Engineer: A glutamine on one of the target's strands sits in the middle of this site, with the nanobody's CDR2 gathered around it. The target is an HTH LytTR-type domain-containing protein from Bacteroidota.

Target: MDNFLNIQKPNIENGLISVRLNGRINFIKTSDLILLNSDLNYTEMHLVGGKKIVSSRTLLLFEGALKPDQNFIRANRSQLINVNHIQNLIFSQKSKRILLSNGEIIAVSRRKFPMVENHLKSTRL

Starting nanobody: QVKLQESGGGLVQPGESLTLSCAVSVRISDFDLVGWYRQAPGKQREMVASIGGLGRAFYLDSVKGRFTVSRDNTKNTVKLQMNSLKPEDTAIYYCNAERFTDDGGYDYWGQGTQVTVSS

Computed backbone of the complex, before any changes:
Amino acid sequence: MDNFLNIQKPNIENGLISVRLNGRINFIKTSDLILLNSDLNYTEMHLVGGKKIVSSRTLLLFEGALKPDQNFIRANRSQLINVNHIQNLIFSQKSKRILLSNGEIIAVSRRKFPMVENHLKSTRL
Amino acid sequence: QVKLQESGGGLVQPGESLTLSCAVSVRISDFDLVGWYRQAPGKQREMVASIGGLGRAFYLDSVKGRFTVSRDNTKNTVKLQMNSLKPEDTAIYYCNAERFTDDGGYDYWGQGTQVTVSS
């Protein structure tokens, strides 16, 4: 029974996140994860090379599993981003957004934007 | 009004190097993303290298370790150093610059410069 608890949750080890997809355990490099999108109860993972993987697990479960990596920040209600894939911070009259390495532009909540900025400052030094 | 002009293309032997340069008619710091794309005959245009305002570069997997993109905000140029060139690198190389606004954005393209790696 406890074996199924480990199977039900994404788990991170050695720079890999294990995810059950269609009854199989798949291993994904966390460095290849650019963005995770919530789509209702599913999580859409956007990877390098234009690859997308859909998991039946919620974004909240992925956020918890990726916390030890320390490079993932919840940018808004529906999106978890890898800060190592941020190409630029976009400041416009109406919004603060993030440009990711795959060309996607993500809105960052007002509460979370200082956290993104501070992370980028500490890694650039 | 914004012009991008590539230079540095040519014919080279496998294993040789080329440096592509892109002159930008306005301040390069006005763009969120600059970089290089390529298109070989019969193939779709693909991103080769990009570099944003944070100075982070991202590369097509097949060119990692061989190509280096850089930007010079003082000279308003974007460069692509291409080392260890292979026949599969043969393509027209395009400079690209992108700026995002609240209403979408703009991107600009150069006319392209041919790189040919003979076998």

Analyst: That is the target's Gln87, numbering each chain sequentially rather than by an antibody scheme. The binder's CDR1 meets target Asn88 and Leu99, while CDR3 reaches Ile90 and its neighbours. Every structure and outcome here is computed, not measured.

Engineer: If we give the binder valine in place of Leu33, tyrosine in place of Arg56 and asparagine in place of Asp107, should we expect improvement?

Analyst: Yes, improvement is expected, and this mutant becomes the baseline. Valine keeps leucine's contact with target Leu99. Arginine's hydrogen bonds to the target backbone at Val83 and Ile86 go, while tyrosine rests against target Arg124 and bonds to its backbone. Position 107 has no lasting contact either way. No single swap can take the credit.

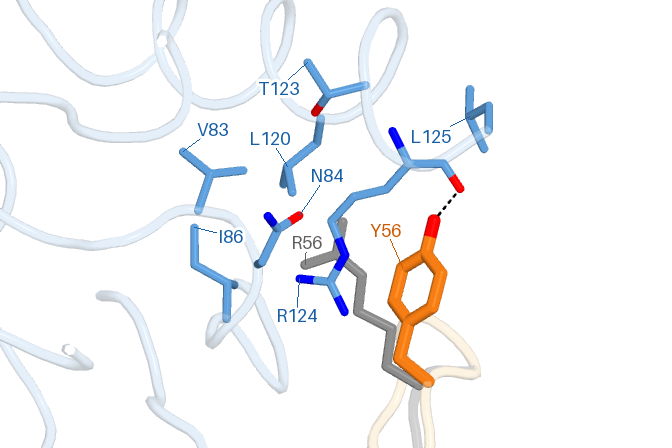
Tyrosine in place of Arg56 near target Val83, Ile86 and Arg124, with the old side chain gray, the new one orange and target residues blue. Only one of the repeated predictions is pictured each time, with dashes for its possible hydrogen bonds; some don't hold up in repeat predictions, and the text doesn't count them.

Engineer: Is predicted binding better with phenylalanine in place of Gly52, glutamine in place of Tyr56 and threonine in place of Phe58?

Analyst: No, it's far worse, with no reliable docking to inspect. In the baseline, Gly52's backbone hydrogen-bonds to target Gln87, Tyr56 meets target Arg124, and Phe58 covers target Asn84, His85, Gln87 and Ser101. Adding a ring at the glycine may crowd the strand, but removing two others could matter as much.

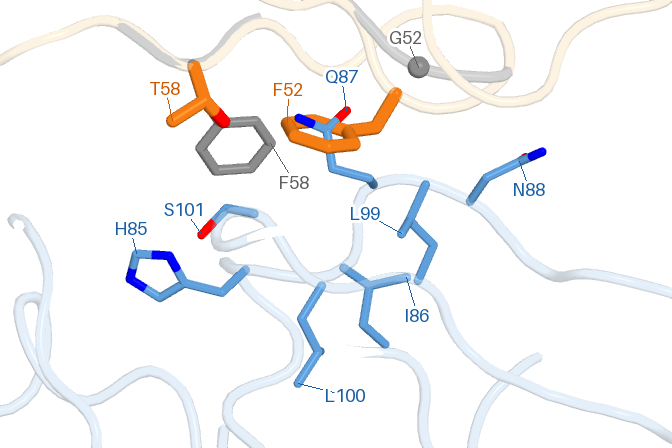
Threonine in place of Phe58 and phenylalanine in place of Gly52, overlaid on the earlier pose near target His85, Gln87 and Ser101.

Engineer: Do alanine in place of Val33 and arginine in place of Tyr56 reduce predicted affinity?

Analyst: No, it seems to increase, so both enter the baseline alongside Asn107. Arginine gives up tyrosine's hold on target Arg124 and restores the bonds to the Val83 and Ile86 backbone. Its guanidinium group is well suited to backbone carbonyls. Alanine only grazes target Gln87 and Leu99, so I suspect arginine drives the gain, though neither swap is isolated.

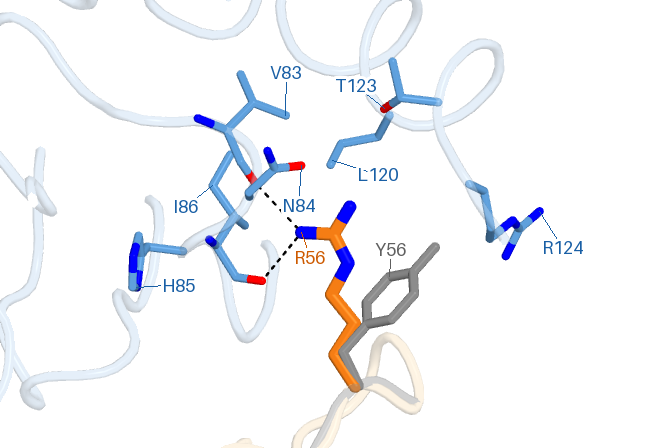
Arginine in place of Tyr56 near target Val83, Ile86 and Arg124.

Engineer: What would you expect from histidine in place of Gly53 and glutamine in place of Glu98?

Analyst: Expect much weaker binding. Glycine skims target Gln87 and Asn88, whereas histidine lies against Asn88. Position 98 brushes target Leu99 either way. The contacts don't explain the decline, though the loop may need glycine's flexibility, or the lost charge may matter.

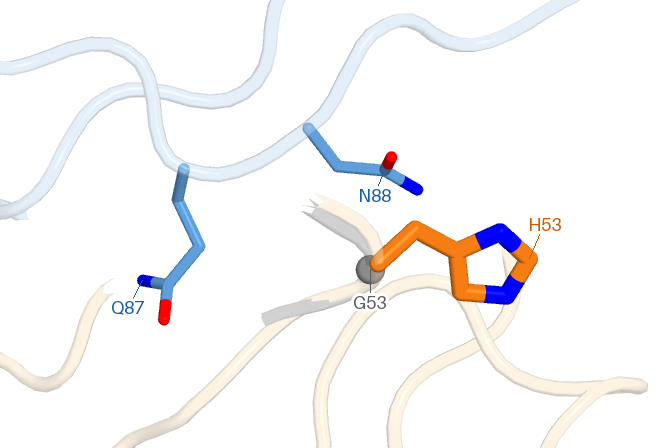
Histidine in place of Gly53 beside target Gln87 and Asn88.

Engineer: If phenylalanine in place of Ile51 and isoleucine in place of Phe58 were the only differences from the baseline, would predicted binding remain the same?

Analyst: No, it would fall sharply. Position 51 loses its faint touch on target Gln87. Isoleucine at 58 still meets target Gln87 and Ser101 but no longer His85. The bulkier residue at 51 might also distort CDR2 from within.

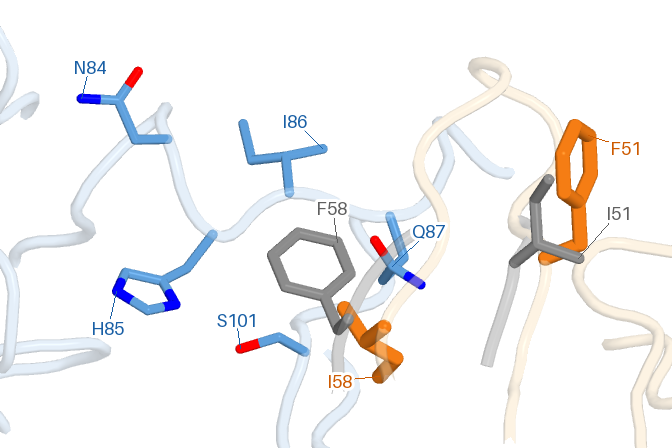
Isoleucine in place of Phe58 and phenylalanine in place of Ile51 near target His85, Gln87 and Ser101.

Engineer: Are isoleucine in place of Arg56 and leucine in place of Phe100 expected to be affinity-enhancing or affinity-reducing?

Analyst: Expected to be strongly reducing, and the complex has no dependable arrangement. Isoleucine's side chain cannot make arginine's hydrogen bonds. Phe100 spans a hydrophobic patch of target Ile90, Leu99 and Ile105, which the smaller leucine may cover less well. Either loss could be responsible.

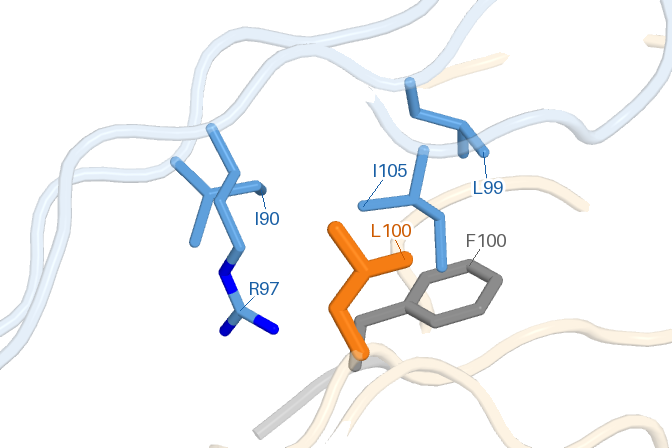
Leucine in place of Phe100 near target Ile90, Leu99 and Ile105.

Engineer: With leucine in place of Ser50 and valine in place of Phe58, should we expect the binder to improve?

Analyst: No, expect a steep decline, with no convincing placement on the target. Ser50 hydrogen-bonds to target Gln87, which leucine's side chain cannot do, and valine offers much less surface than the ring lying over that same glutamine. Both changes plausibly unsettle the centre of the site.

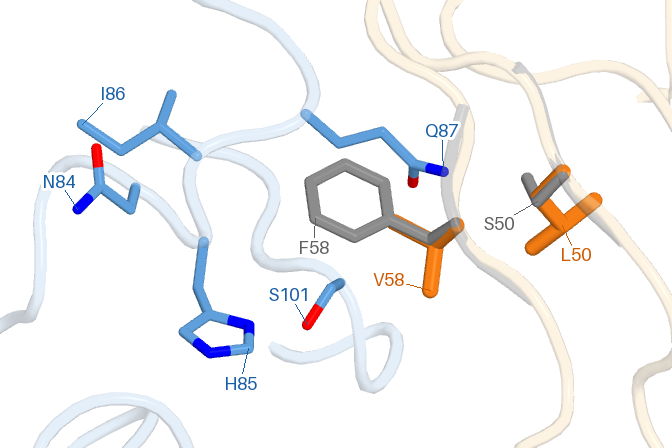
Valine in place of Phe58 and leucine in place of Ser50, overlaid on the earlier pose near target His85, Gln87 and Ser101.

Engineer: Is modelled binding better after lysine in place of Arg56, serine in place of Thr101 and alanine in place of Asp102?

Analyst: No, it's far worse, and the docking is uncertain. Lysine keeps the charge but lacks arginine's broad array of hydrogen-bond donors. Thr101 bonds to target Arg97 through its backbone, which serine could also do. Alanine removes the carboxylate of Asp102, which bonds to target Ser92 and sits against Lys94. I suspect 56 and 102 most, without being able to separate them.

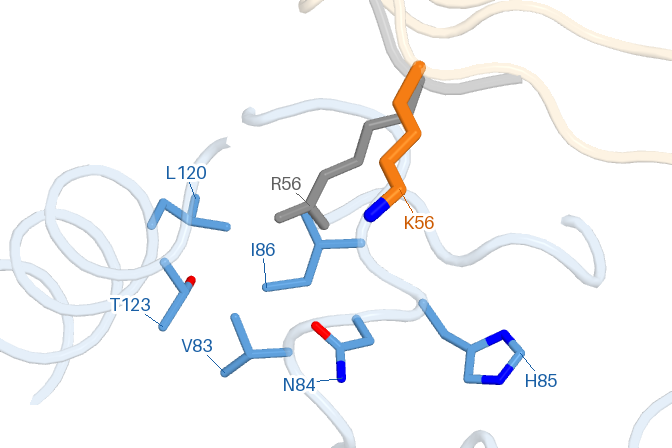
Lysine in place of Arg56, overlaid on the earlier pose near target Val83 and Ile86.

Engineer: Do tyrosine in place of Ser50 and glutamate in place of Gly53 reduce predicted affinity?

Analyst: Yes, it seems to drop heavily, and no trustworthy pose emerges. Both small residues sit beside target Gln87, serine bonding to it and glycine just grazing it. Tyrosine has a hydroxyl too, but much farther from the backbone, so there may simply be too little room.

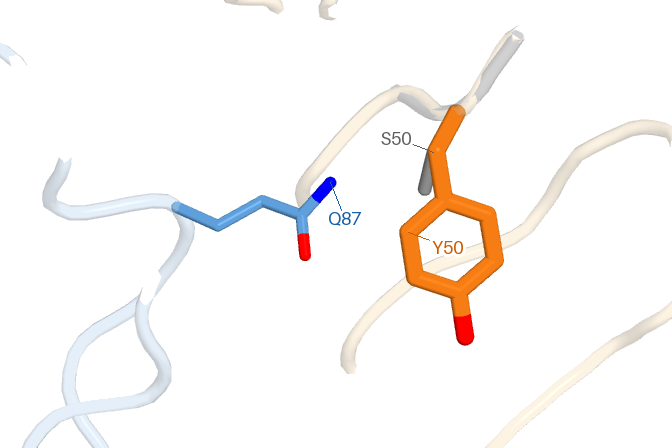
Tyrosine in place of Ser50, overlaid on the earlier pose beside target Gln87.

Engineer: What would you expect from isoleucine in place of Phe58 and glutamate in place of Thr101?

Analyst: Expect weaker binding, likely. Isoleucine again keeps target Gln87 and Ser101 and loses His85. Glutamate preserves the backbone bond to target Arg97, and the binder's Asp102 gains a bond to target Ser95. Both mutants with isoleucine here decline, which casts suspicion on it, but each carries another swap.

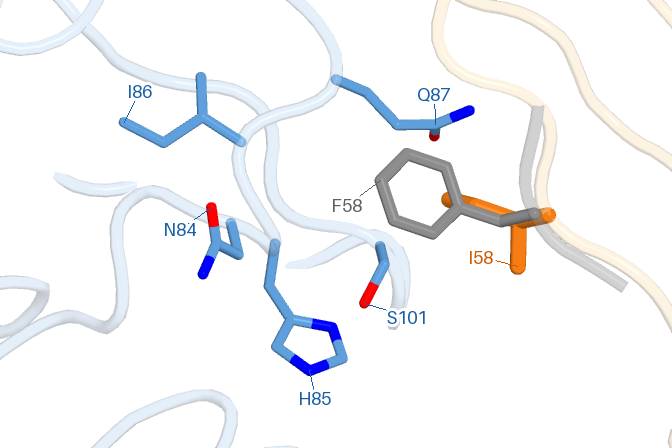
Isoleucine in place of Phe58 near target His85, Gln87 and Ser101.

Engineer: With only isoleucine in place of Leu54 and asparagine in place of Phe58, would predicted binding remain the same?

Analyst: Yes, about the same, so the baseline stands. Isoleucine keeps leucine's contacts with target Ile86 and Gln87, including the bond between backbones, but loses Asn88 and Leu120. Asparagine gives up target His85 and Gln87 yet hydrogen-bonds to the backbone of target Ser101. The binder's Ser50 lets go of Gln87, while its Gly52 bonds there and its Arg56 adds target Asn84. New polar contacts may offset the losses, so a ring at 58 is not indispensable.

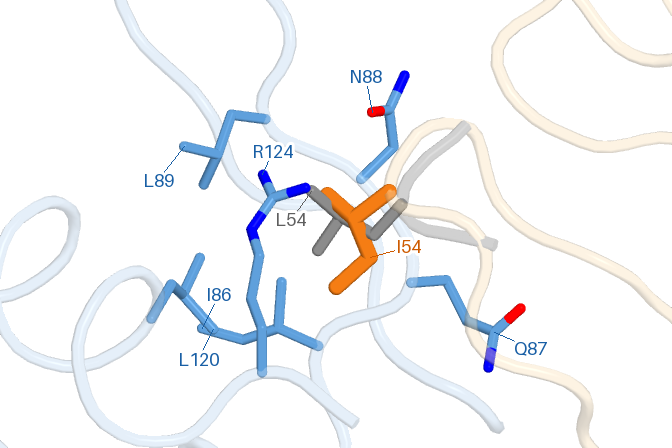
Isoleucine in place of Leu54 near target Ile86, Gln87, Asn88 and Leu120.

Engineer: Are valine in place of Asp32 and isoleucine in place of Leu54 expected to enhance or reduce affinity?

Analyst: Expected to do neither, and the baseline stays. Valine replaces aspartate's side-chain bond to target Asn88 with a backbone bond, keeps Ile90 and adds Leu99. Isoleucine again loses target Asn88 and Leu120, and now the backbone bond to Gln87 too. The binder's Phe100 shifts from target Leu99 to Arg97, and its Thr101 loses its bond there. Valine's hydrophobic contact may help compensate.

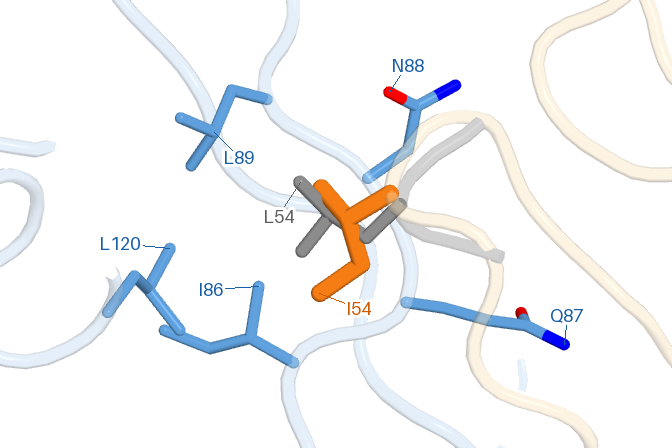
Isoleucine in place of Leu54 beside target Ile86, Gln87, Asn88 and Leu120.

Engineer: If we introduce valine in place of Ala33 and threonine in place of Ala57, should we expect improvement?

Analyst: Yes, improvement is expected, and both swaps join the baseline. Valine sits against target Leu99, which alanine hardly reaches. Position 57 has no persistent contact before or after. The binder's Gly52 gains a backbone bond to target Gln87, while its Asp32 leaves target Ile90. Better hydrophobic filling at 33 is a plausible cause, though threonine could help shape CDR2.

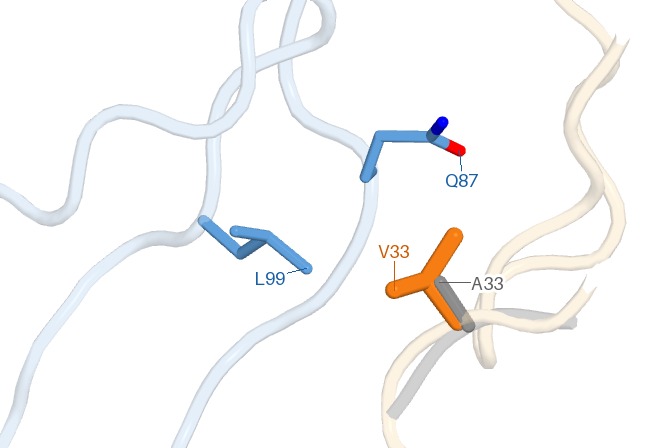
Valine in place of Ala33 near target Gln87 and Leu99.

Engineer: Is predicted binding better with tyrosine in place of Arg56 and alanine in place of Gly105?

Analyst: No, it's far worse, and the binder finds no settled position. The swap at 56 removes the arginine that bonds to target Val83 and Ile86. The binder's Gly105 has no regular contact, although alanine could restrict CDR3. Tyrosine belongs to an earlier improved mutant, so its effect may depend on the surrounding sequence.

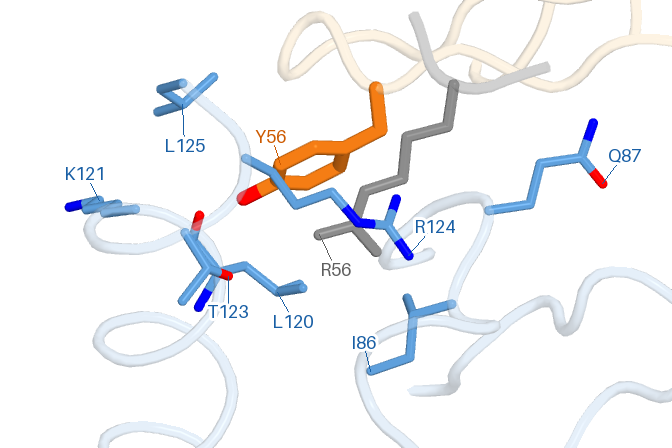
Tyrosine in place of Arg56 near target Ile86, Leu120 and Arg124.

Engineer: Do glutamate in place of Ser29, tyrosine in place of Arg56 and serine in place of Asp103 reduce predicted affinity?

Analyst: Yes, it seems to decrease greatly, again without a credible docking. Neither Ser29 nor Asp103 holds the target steadily in the baseline. With Gly105 intact this time, suspicion falls more heavily on losing arginine.

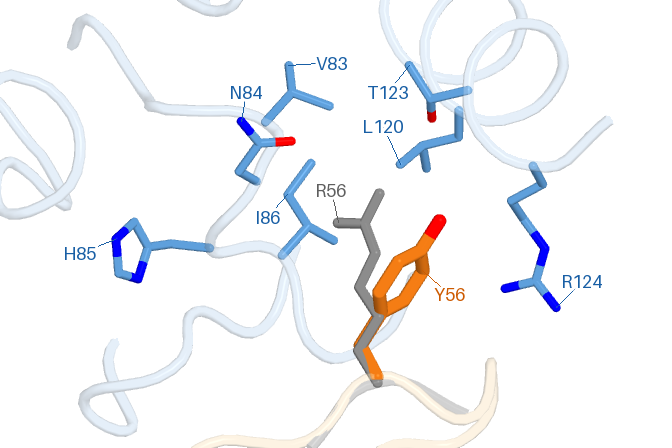
Tyrosine in place of Arg56, overlaid on the earlier pose near target Val83, Ile86 and Arg124.

Engineer: What would you expect from glutamate in place of Ser29, tyrosine in place of Arg56 and alanine in place of Gly105?

Analyst: Expect much weaker binding, with the pose unresolved. Of the replaced residues, only Arg56 consistently touches the target. Tyrosine is the swap common to all three declines from this baseline, suggesting that arginine matters here, although it is never changed alone.

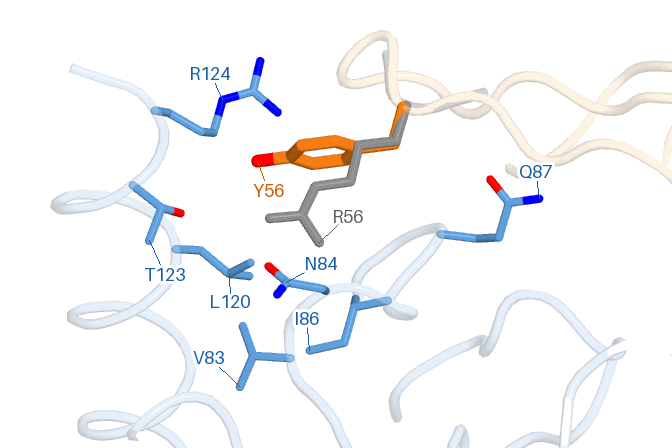
Tyrosine in place of Arg56, overlaid on the earlier pose beside target Val83, Ile86 and Gln87.

Engineer: Which design comes out best overall?

Analyst: The one carrying Val33, Thr57 and Asn107, with Arg56 as at the start. It is predicted to bind far better than the starting nanobody, with moderate confidence in the interface.

Final sequence: QVKLQESGGGLVQPGESLTLSCAVSVRISDFDVVGWYRQAPGKQREMVASIGGLGRTFYLDSVKGRFTVSRDNTKNTVKLQMNSLKPEDTAIYYCNAERFTDDGGYNYWGQGTQVTVSS

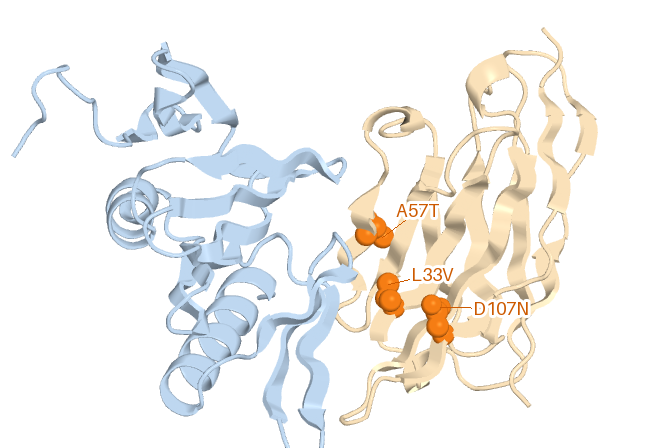
The final complex, with the target pale blue, the binder pale orange and the changed side chains Val33, Thr57 and Asn107 as orange spheres.

Engineer: So what does this target want from a binder?

Analyst: The predictions favor a close-fitting CDR2 around target Gln87: a small hydrogen-bonding serine at 50, glycines at 52 and 53, and leucine at 54, with isoleucine tolerated. They favor arginine at 56 for the backbone of target Val83 and Ile86. Phenylalanine suits 58, though asparagine can serve alongside Ile54.

On the hydrophobic side, they favor valine at 33 against target Leu99 and phenylalanine at 100 across Ile90, Leu99 and Ile105. The binder's Asp32 bonds to target Asn88, with valine tolerated, and its Asp102 supplies polar contacts from target Ser92 to Ser95.

Since the swaps come in groups, each preference is an inference. The predictions argue against adding bulk at 50 to 53, putting isoleucine, valine or threonine at 58, or giving up Arg56 in this design.